# Side-chain choices in a minibinder against FbpA

The target was Fur-regulated basic protein FbpA from Bacillales.

Target sequence: MGILLRKAIEKKRNFLINKLINKGVYKKNDIHLFELTLTDLENEYIKISKIEEKESDDHSPCLRVHFI

Starting binder sequence: SDEDDEAFIHFVMIGFELSRRFVKKLGKSLSTMQLGMMVFNTSRRILGPETARFVRKNEPMLRAIAIEMVEEARRRLQ

Backbone model:
């Protein structure tokens, strides 16, 4: 794996964890956020993004990919 | 900034999914460079005009990351 992608994944993981903490999410199925896989963190982030989308007219870019 | 960080993370999330789809469909027909540019351009279109300044400022890095995502997608498919 190249260095740019490795750094991007690390930044992504930290971003997702911080976003979930700010929304009051600290665990998934009794597993602390820091022990979750990147895939698990992404799924939780998408869940909260769907809730935010339902509360506003804006659509998350992450959700837009499903229409291609 | 928070906005730039969010745009970056969305680019990466979208780019990984596009890389997986494009490698599966076109990996035998197109080079890694060609697929990387497709990933970059399609991700930029999906992100929308509100991210245009971020994409413009970071284009060399975002293109390089898109190419690396295609390389990773190829490796995982193998």
């Amino acid at each position: 794996m190249g260095i740019l992608l490795r750094k991007a994944i690390e930044k992504k993981r930290n971003f997702l964890i911080n976003k979930l903490i700010n929304k009051g999410v600290y665990k998934k199925n009794d597993i602390h956020l820091f022990e979750l896989t990147l895939t698990d963190l992404e799924n939780e982030y998408i869940k909260i993004s769907k809730i935010e989308e339902k509360e506003s007219d804006d659509h998350s870019p992450c959700l837009r990919v499903h229409f291609i | 900034s928070d906005e730039d960080d969010e745009a970056f993370i969305h680019f990466v999330m979208i780019g990984f999914e596009l890389s997986r789809r494009f490698v599966k469909k076109l990996g035998k027909s197109l080079s890694t460079m060609q697929l990387g540019m497709m990933v970059f351009n399609t991700s930029r279109r999906i992100l929308g005009p509100e991210t245009a300044r971020f994409v413009r400022k970071n284009e060399p890095m975002l293109r390089a990351i898109a190419i690396e995502m295609v390389e990773e997608a190829r490796r995982r498919l193998q």

All structures and binding effects described here were computed, not measured.

## Helix 1 of the binder

Step 1 was D5F. The binder's Asp5 lay against target Lys11 and formed a salt bridge with it. The mutation was predicted to weaken binding greatly, and no reliable bound arrangement emerged. Phenylalanine cannot pair with a lysine's charge as a carboxylate does, so losing the salt bridge was a plausible cause.

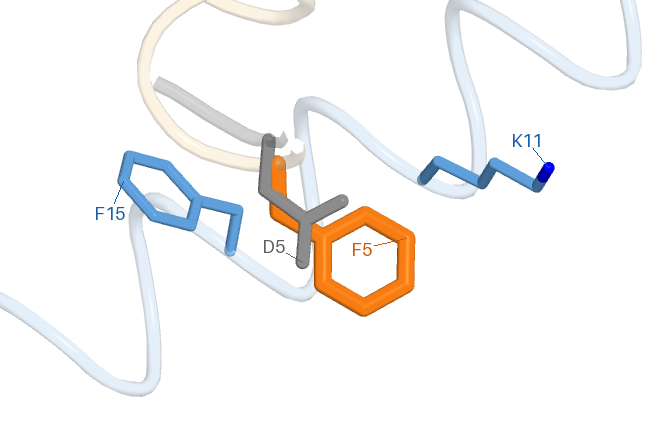
D5F, with the old side chain in gray, the new one in orange, and target Lys11 and Phe15 in blue. Only one of the repeated predictions is pictured each time, with dashes for its possible hydrogen bonds; only those that persist from model to model count as bonds in the text.

Step 2, F16Q, replaced a binder phenylalanine that rested on target Leu5 and Ile9. It was predicted to be strongly beneficial, and this variant became the parent sequence. Gln16 traded those hydrophobic contacts for a hydrogen bond to target Lys12. A smaller, polar amide probably suited the space beside that lysine better than an aromatic ring did.

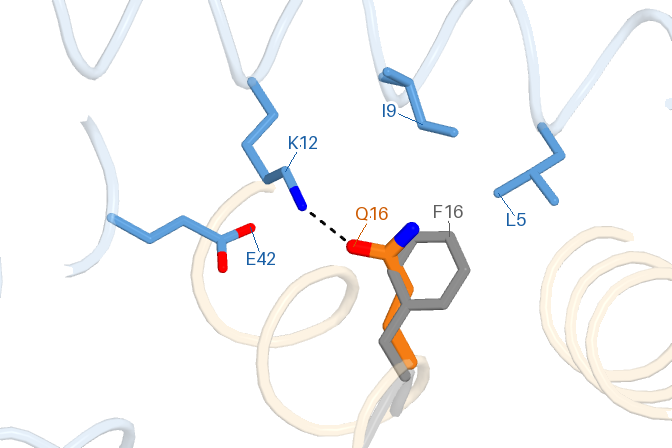
F16Q with target Leu5, Ile9, Lys12 and Glu42.

In step 3, E17D shortened a binder glutamate that touched target Val65. The prediction was neutral, and the mutation was not kept. Asp17 only grazed target Ile68, while binder Met13 lost contact with target Lys12 and binder Ile14 with target Pro61. With the negative charge unchanged, side-chain length apparently mattered little.

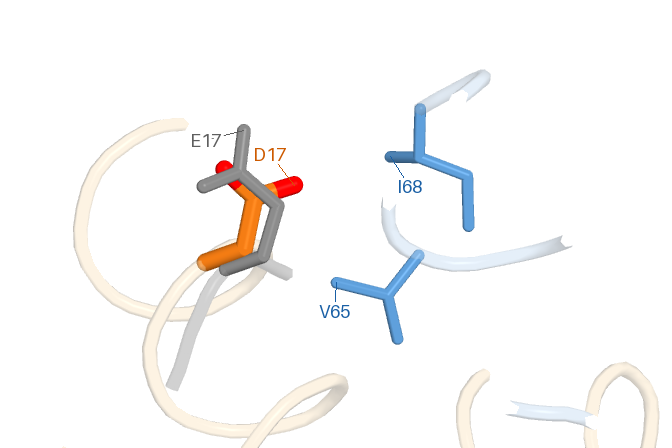
E17D with target Val65 and Ile68.

## Hydrophobic contacts across the binder's helices

Step 4 was M69F in helix 3, where the binder's Met69 sat against target Leu5. Binding was predicted to weaken sharply. The binder could not be placed with confidence, so the cause was uncertain, but a rigid ring may not have fitted where a flexible methionine had.

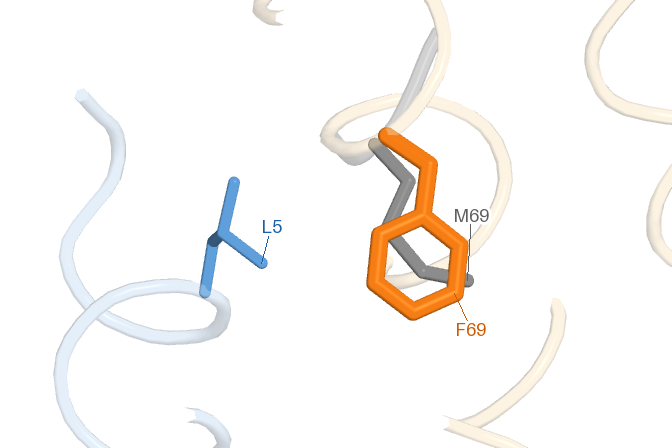
M69F with target Leu5.

Step 5, L47K, changed a leucine in the binder's helix 2 that leaned on target Pro61. This was predicted to be strongly deleterious. Lys47 found no lasting partner on the target, and binder Ile46 lost its backbone hydrogen bond to target Arg64. Binder Ile14 and Glu17 also came away from target Pro61 and Val65, respectively, although binder Asp5 gained contact with target Phe15. A charged side chain probably could not replace leucine's nonpolar packing.

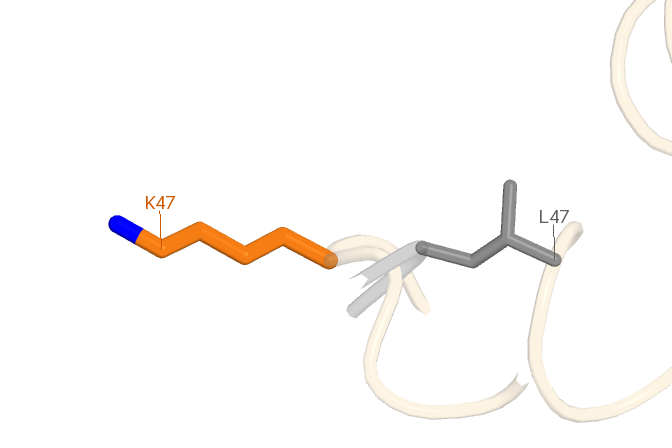
L47K, with the old binder laid onto the new pose and no target residue near enough to draw.

Step 6 was M13A. The binder's Met13 reached from helix 1 to target Lys12, Glu42, Tyr45 and Cys62. Trimming it was predicted to weaken binding severely. Ala13 held no stable contact, the binder shifted, and its Glu6 and His10 lost their respective interactions with target Phe15 and Tyr45. The long methionine therefore seemed to anchor the helix and keep its neighbors in register.

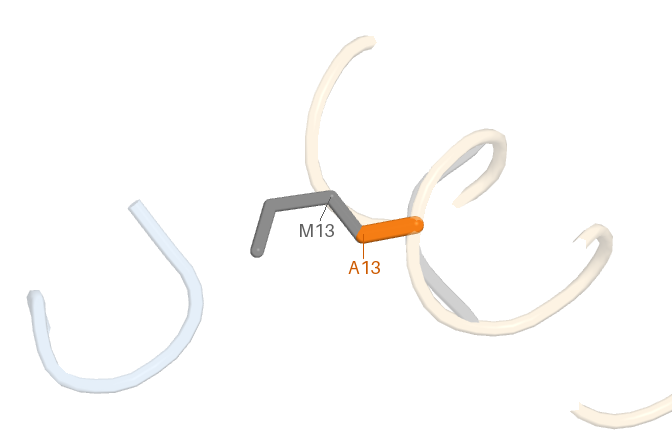
M13A, with the old binder superimposed on the new pose and no target residue within drawing range.

## Helix 1 beside the target's C-terminus

In step 7, R21S replaced a binder arginine that hydrogen-bonded to the backbone of target Val65 and Ile68. Predicted binding was essentially unchanged, and the parent sequence stayed as it was. Ser21 made no persistent contact, suggesting that those hydrogen bonds were dispensable. Binder Ile14, Glu17 and Ile46 lost the same contacts as in step 5, so those losses alone were unlikely to explain the cost of L47K.

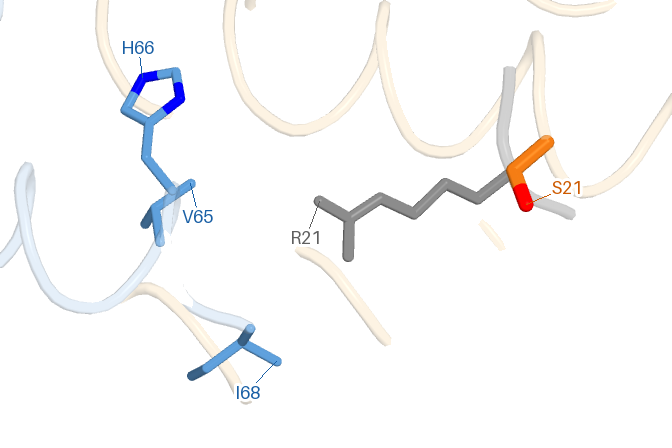
R21S with target Val65, His66 and Ile68.

Step 8, E17R, reversed the charge of the binder glutamate lying against target Val65. The mutation was predicted to strengthen binding, making F16Q+E17R the parent sequence. Arg17 formed a salt bridge with target Glu42 and rested against target Ile68. Binder Met13 gained contact with target Ile46, as did binder Leu18 with target Ile68. In exchange, binder Ile14 and Leu47 left target Pro61, and binder Arg21 lost its hydrogen bond to target Ile68. The likely benefit was a positive charge replacing a negative one near Glu42.

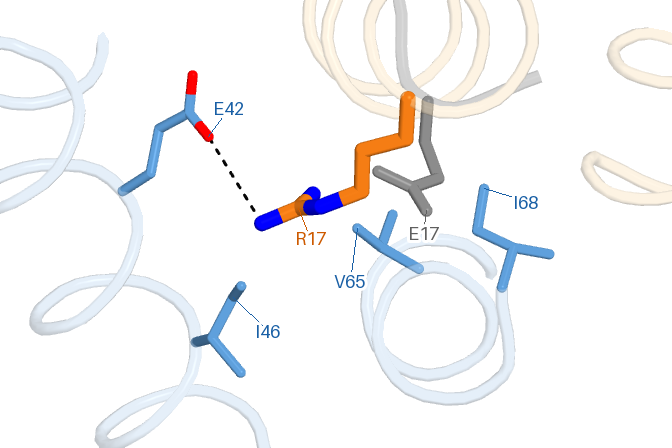
E17R with target Glu42, Ile46, Val65 and Ile68.

## Helix 3 and the target's N-terminus

Step 9 was E72L, at a binder glutamate that touched target Met1 and Leu5. It was predicted to be deleterious. Leu72 kept the contact with Leu5 but not the one with Met1. Although both neighbors were hydrophobic, glutamate's reach or polarity may have been a better match for the end of the target chain.

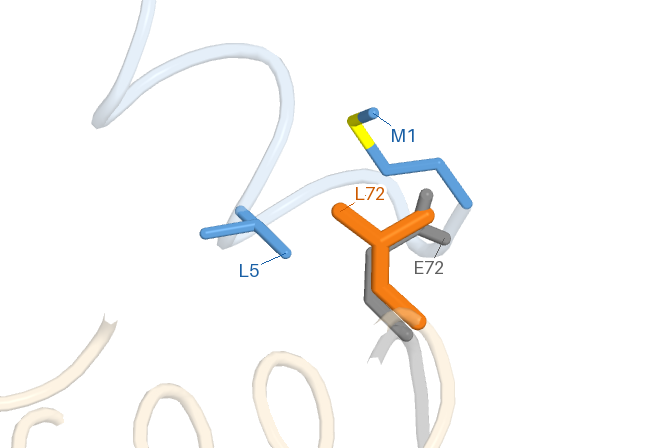
E72L with target Met1 and Leu5.

Step 10 introduced E68Y. The binder's Glu68 nestled against target Gly2, Leu4 and Leu5 and hydrogen-bonded to the backbone of both leucines. Tyrosine was predicted to weaken binding greatly, and it left no trustworthy model of the complex. Backbone NH groups at the start of a helix lack partners within that helix. Glutamate probably capped them in a way that a bulky phenol could not.

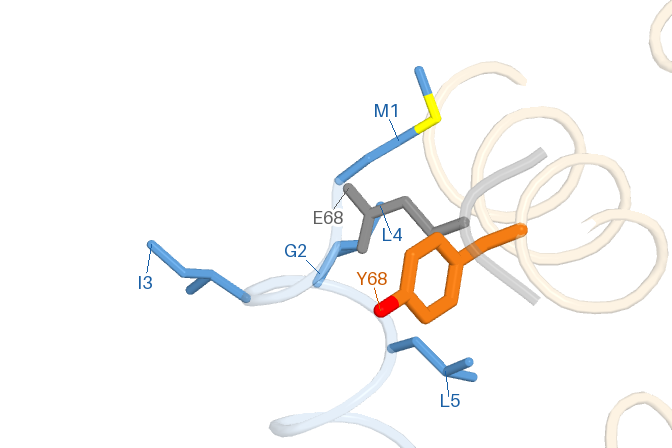
E68Y with target Met1, Gly2, Ile3, Leu4 and Leu5.

In step 11, E68T put a small polar residue in place of the same backbone-bonded glutamate. The predicted effect was strongly deleterious, again with no dependable placement of the binder. Threonine can form hydrogen bonds, but it presumably lacked the reach and charge needed for the cap.

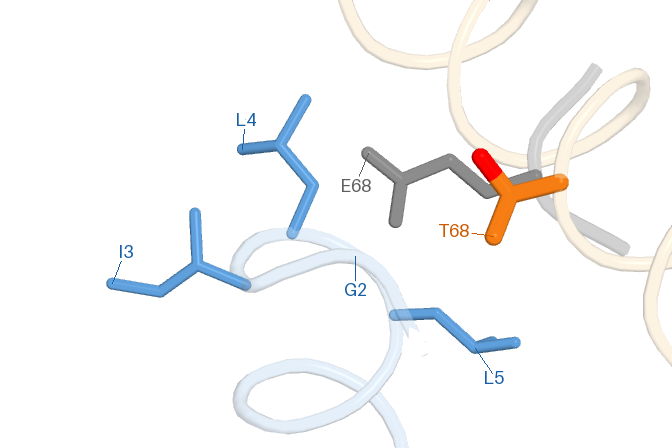
E68T with target Gly2, Ile3, Leu4 and Leu5.

## Positions in and around the binding face

Step 12 was L47Y. In the parent sequence, the binder's Leu47 now only brushed target Arg64. The mutation was predicted to weaken binding sharply. Tyr47 made no stable target contact, binder Met13 lost target Ile46, and binder Asp5 gained packing against target Lys11. These changes did not explain so large a penalty, and leucine may instead have been supporting the binder's own fold.

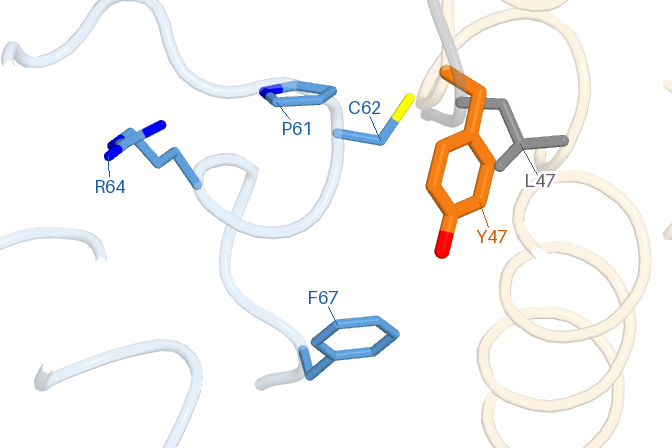
L47Y with target Pro61, Cys62, Arg64 and Phe67.

Step 13, E68S, returned to the binder glutamate that touched target Gly2 and held the backbone of Leu4 and Leu5. Serine was predicted to be highly deleterious. It still touched Leu5 but made neither backbone hydrogen bond, and binder Glu72 lost its own contact with Leu5. As with tyrosine and threonine, a hydroxyl appeared to be a poor substitute for the carboxylate.

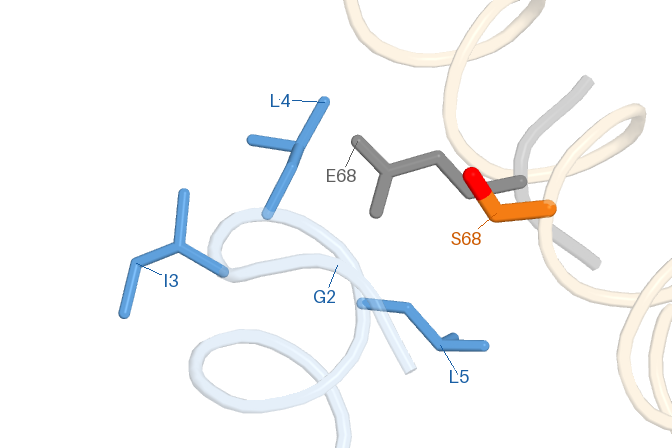
E68S with target Gly2, Ile3, Leu4 and Leu5.

Step 14 was S19A, at a serine in the binder's helix 1 that had no regular contact with the target. It was predicted to be neutral and was not carried forward. Ala19 did not engage the target either, which probably explained the indifference.

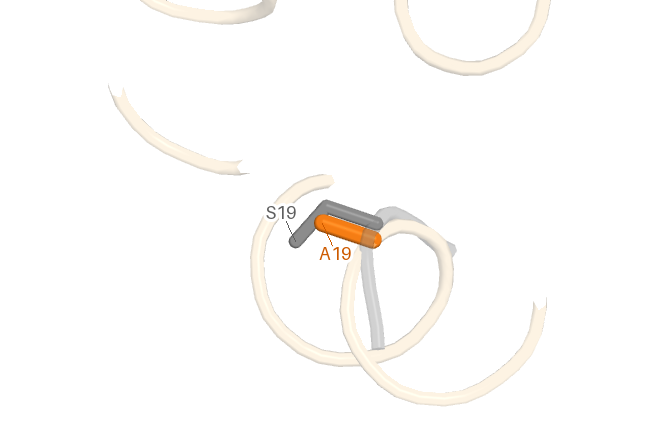
S19A, with no target residue close enough to draw.

In step 15, R17K replaced the binder arginine that paired with target Glu42 and lay against target Ile68. Binding was predicted to stay about the same, so the parent sequence kept arginine. Lys17 merely skimmed target Ile46 and showed no salt bridge. Taken with the two acidic residues at this position, that suggested positive charge mattered more than any particular contact.

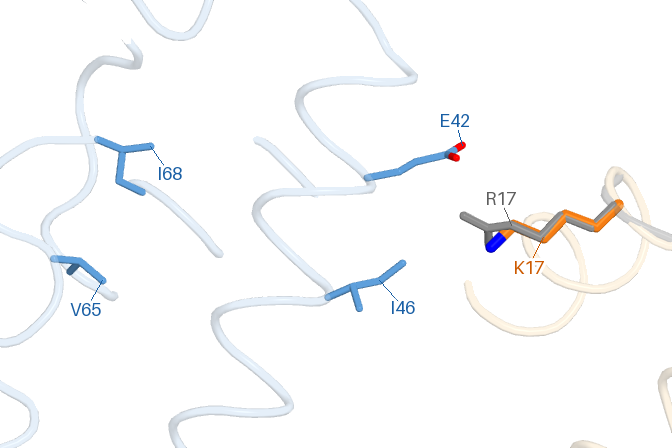
R17K with target Glu42, Ile46, Val65 and Ile68.

Step 16, L47Q, swapped the binder leucine that lightly touched target Arg64 for a polar residue of similar size. The mutation was predicted to weaken binding. Gln47 kept the same faint contact, so the interface offered no clear explanation. Together with lysine and tyrosine, it pointed to a preference for an aliphatic side chain, perhaps for packing within the binder.

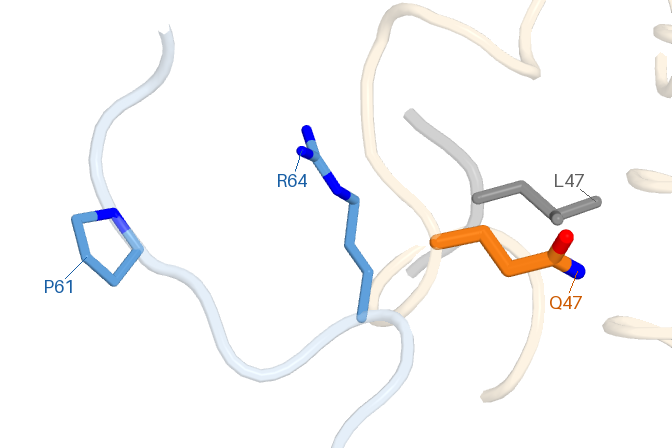
L47Q with target Pro61 and Arg64.

## The whole interface

The best design overall was F16Q+E17R, a combination predicted to strengthen binding greatly relative to the starting sequence.

Final binder sequence: SDEDDEAFIHFVMIGQRLSRRFVKKLGKSLSTMQLGMMVFNTSRRILGPETARFVRKNEPMLRAIAIEMVEEARRRLQ

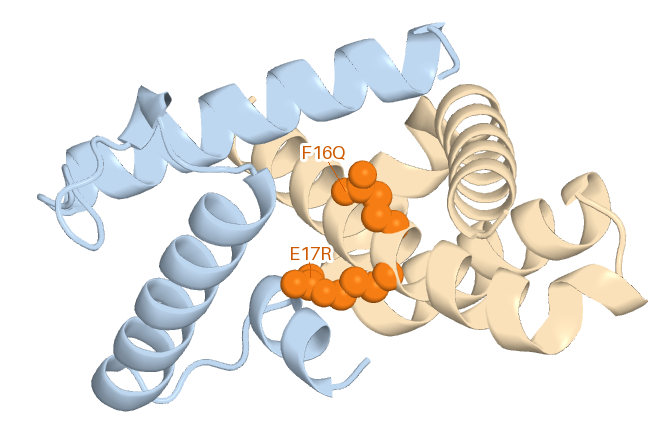
The final complex, with the target in pale blue, the binder in pale orange, and the F16Q+E17R side chains as orange spheres.

The predictions favored a binder with two main anchors. One was a long hydrophobic Met13 set among target Lys12, Glu42, Tyr45 and Ile46. The other was Glu68, hydrogen-bonded to the backbone of target Leu4 and Leu5, with Met69 and Glu72 alongside it. Binder Glu6, Phe8, Ile9 and His10 covered target Ala8, Lys11, Lys12, Phe15 and Tyr45, but their contributions were not tested.

Around the anchors, the predictions favored matching the target's charged residues: an acid at binder position 5 for Lys11, a polar amide at 16 for Lys12, and arginine or lysine at 17 near Glu42. They also favored leucine at binder position 47 despite its slight contact, while positions 19 and 21 tolerated the small residues tried. They disfavored phenylalanine at 5, 16 or 69, alanine at 13, an acid at 17, leucine at 72, and every tested replacement of the binder's Leu47 or Glu68.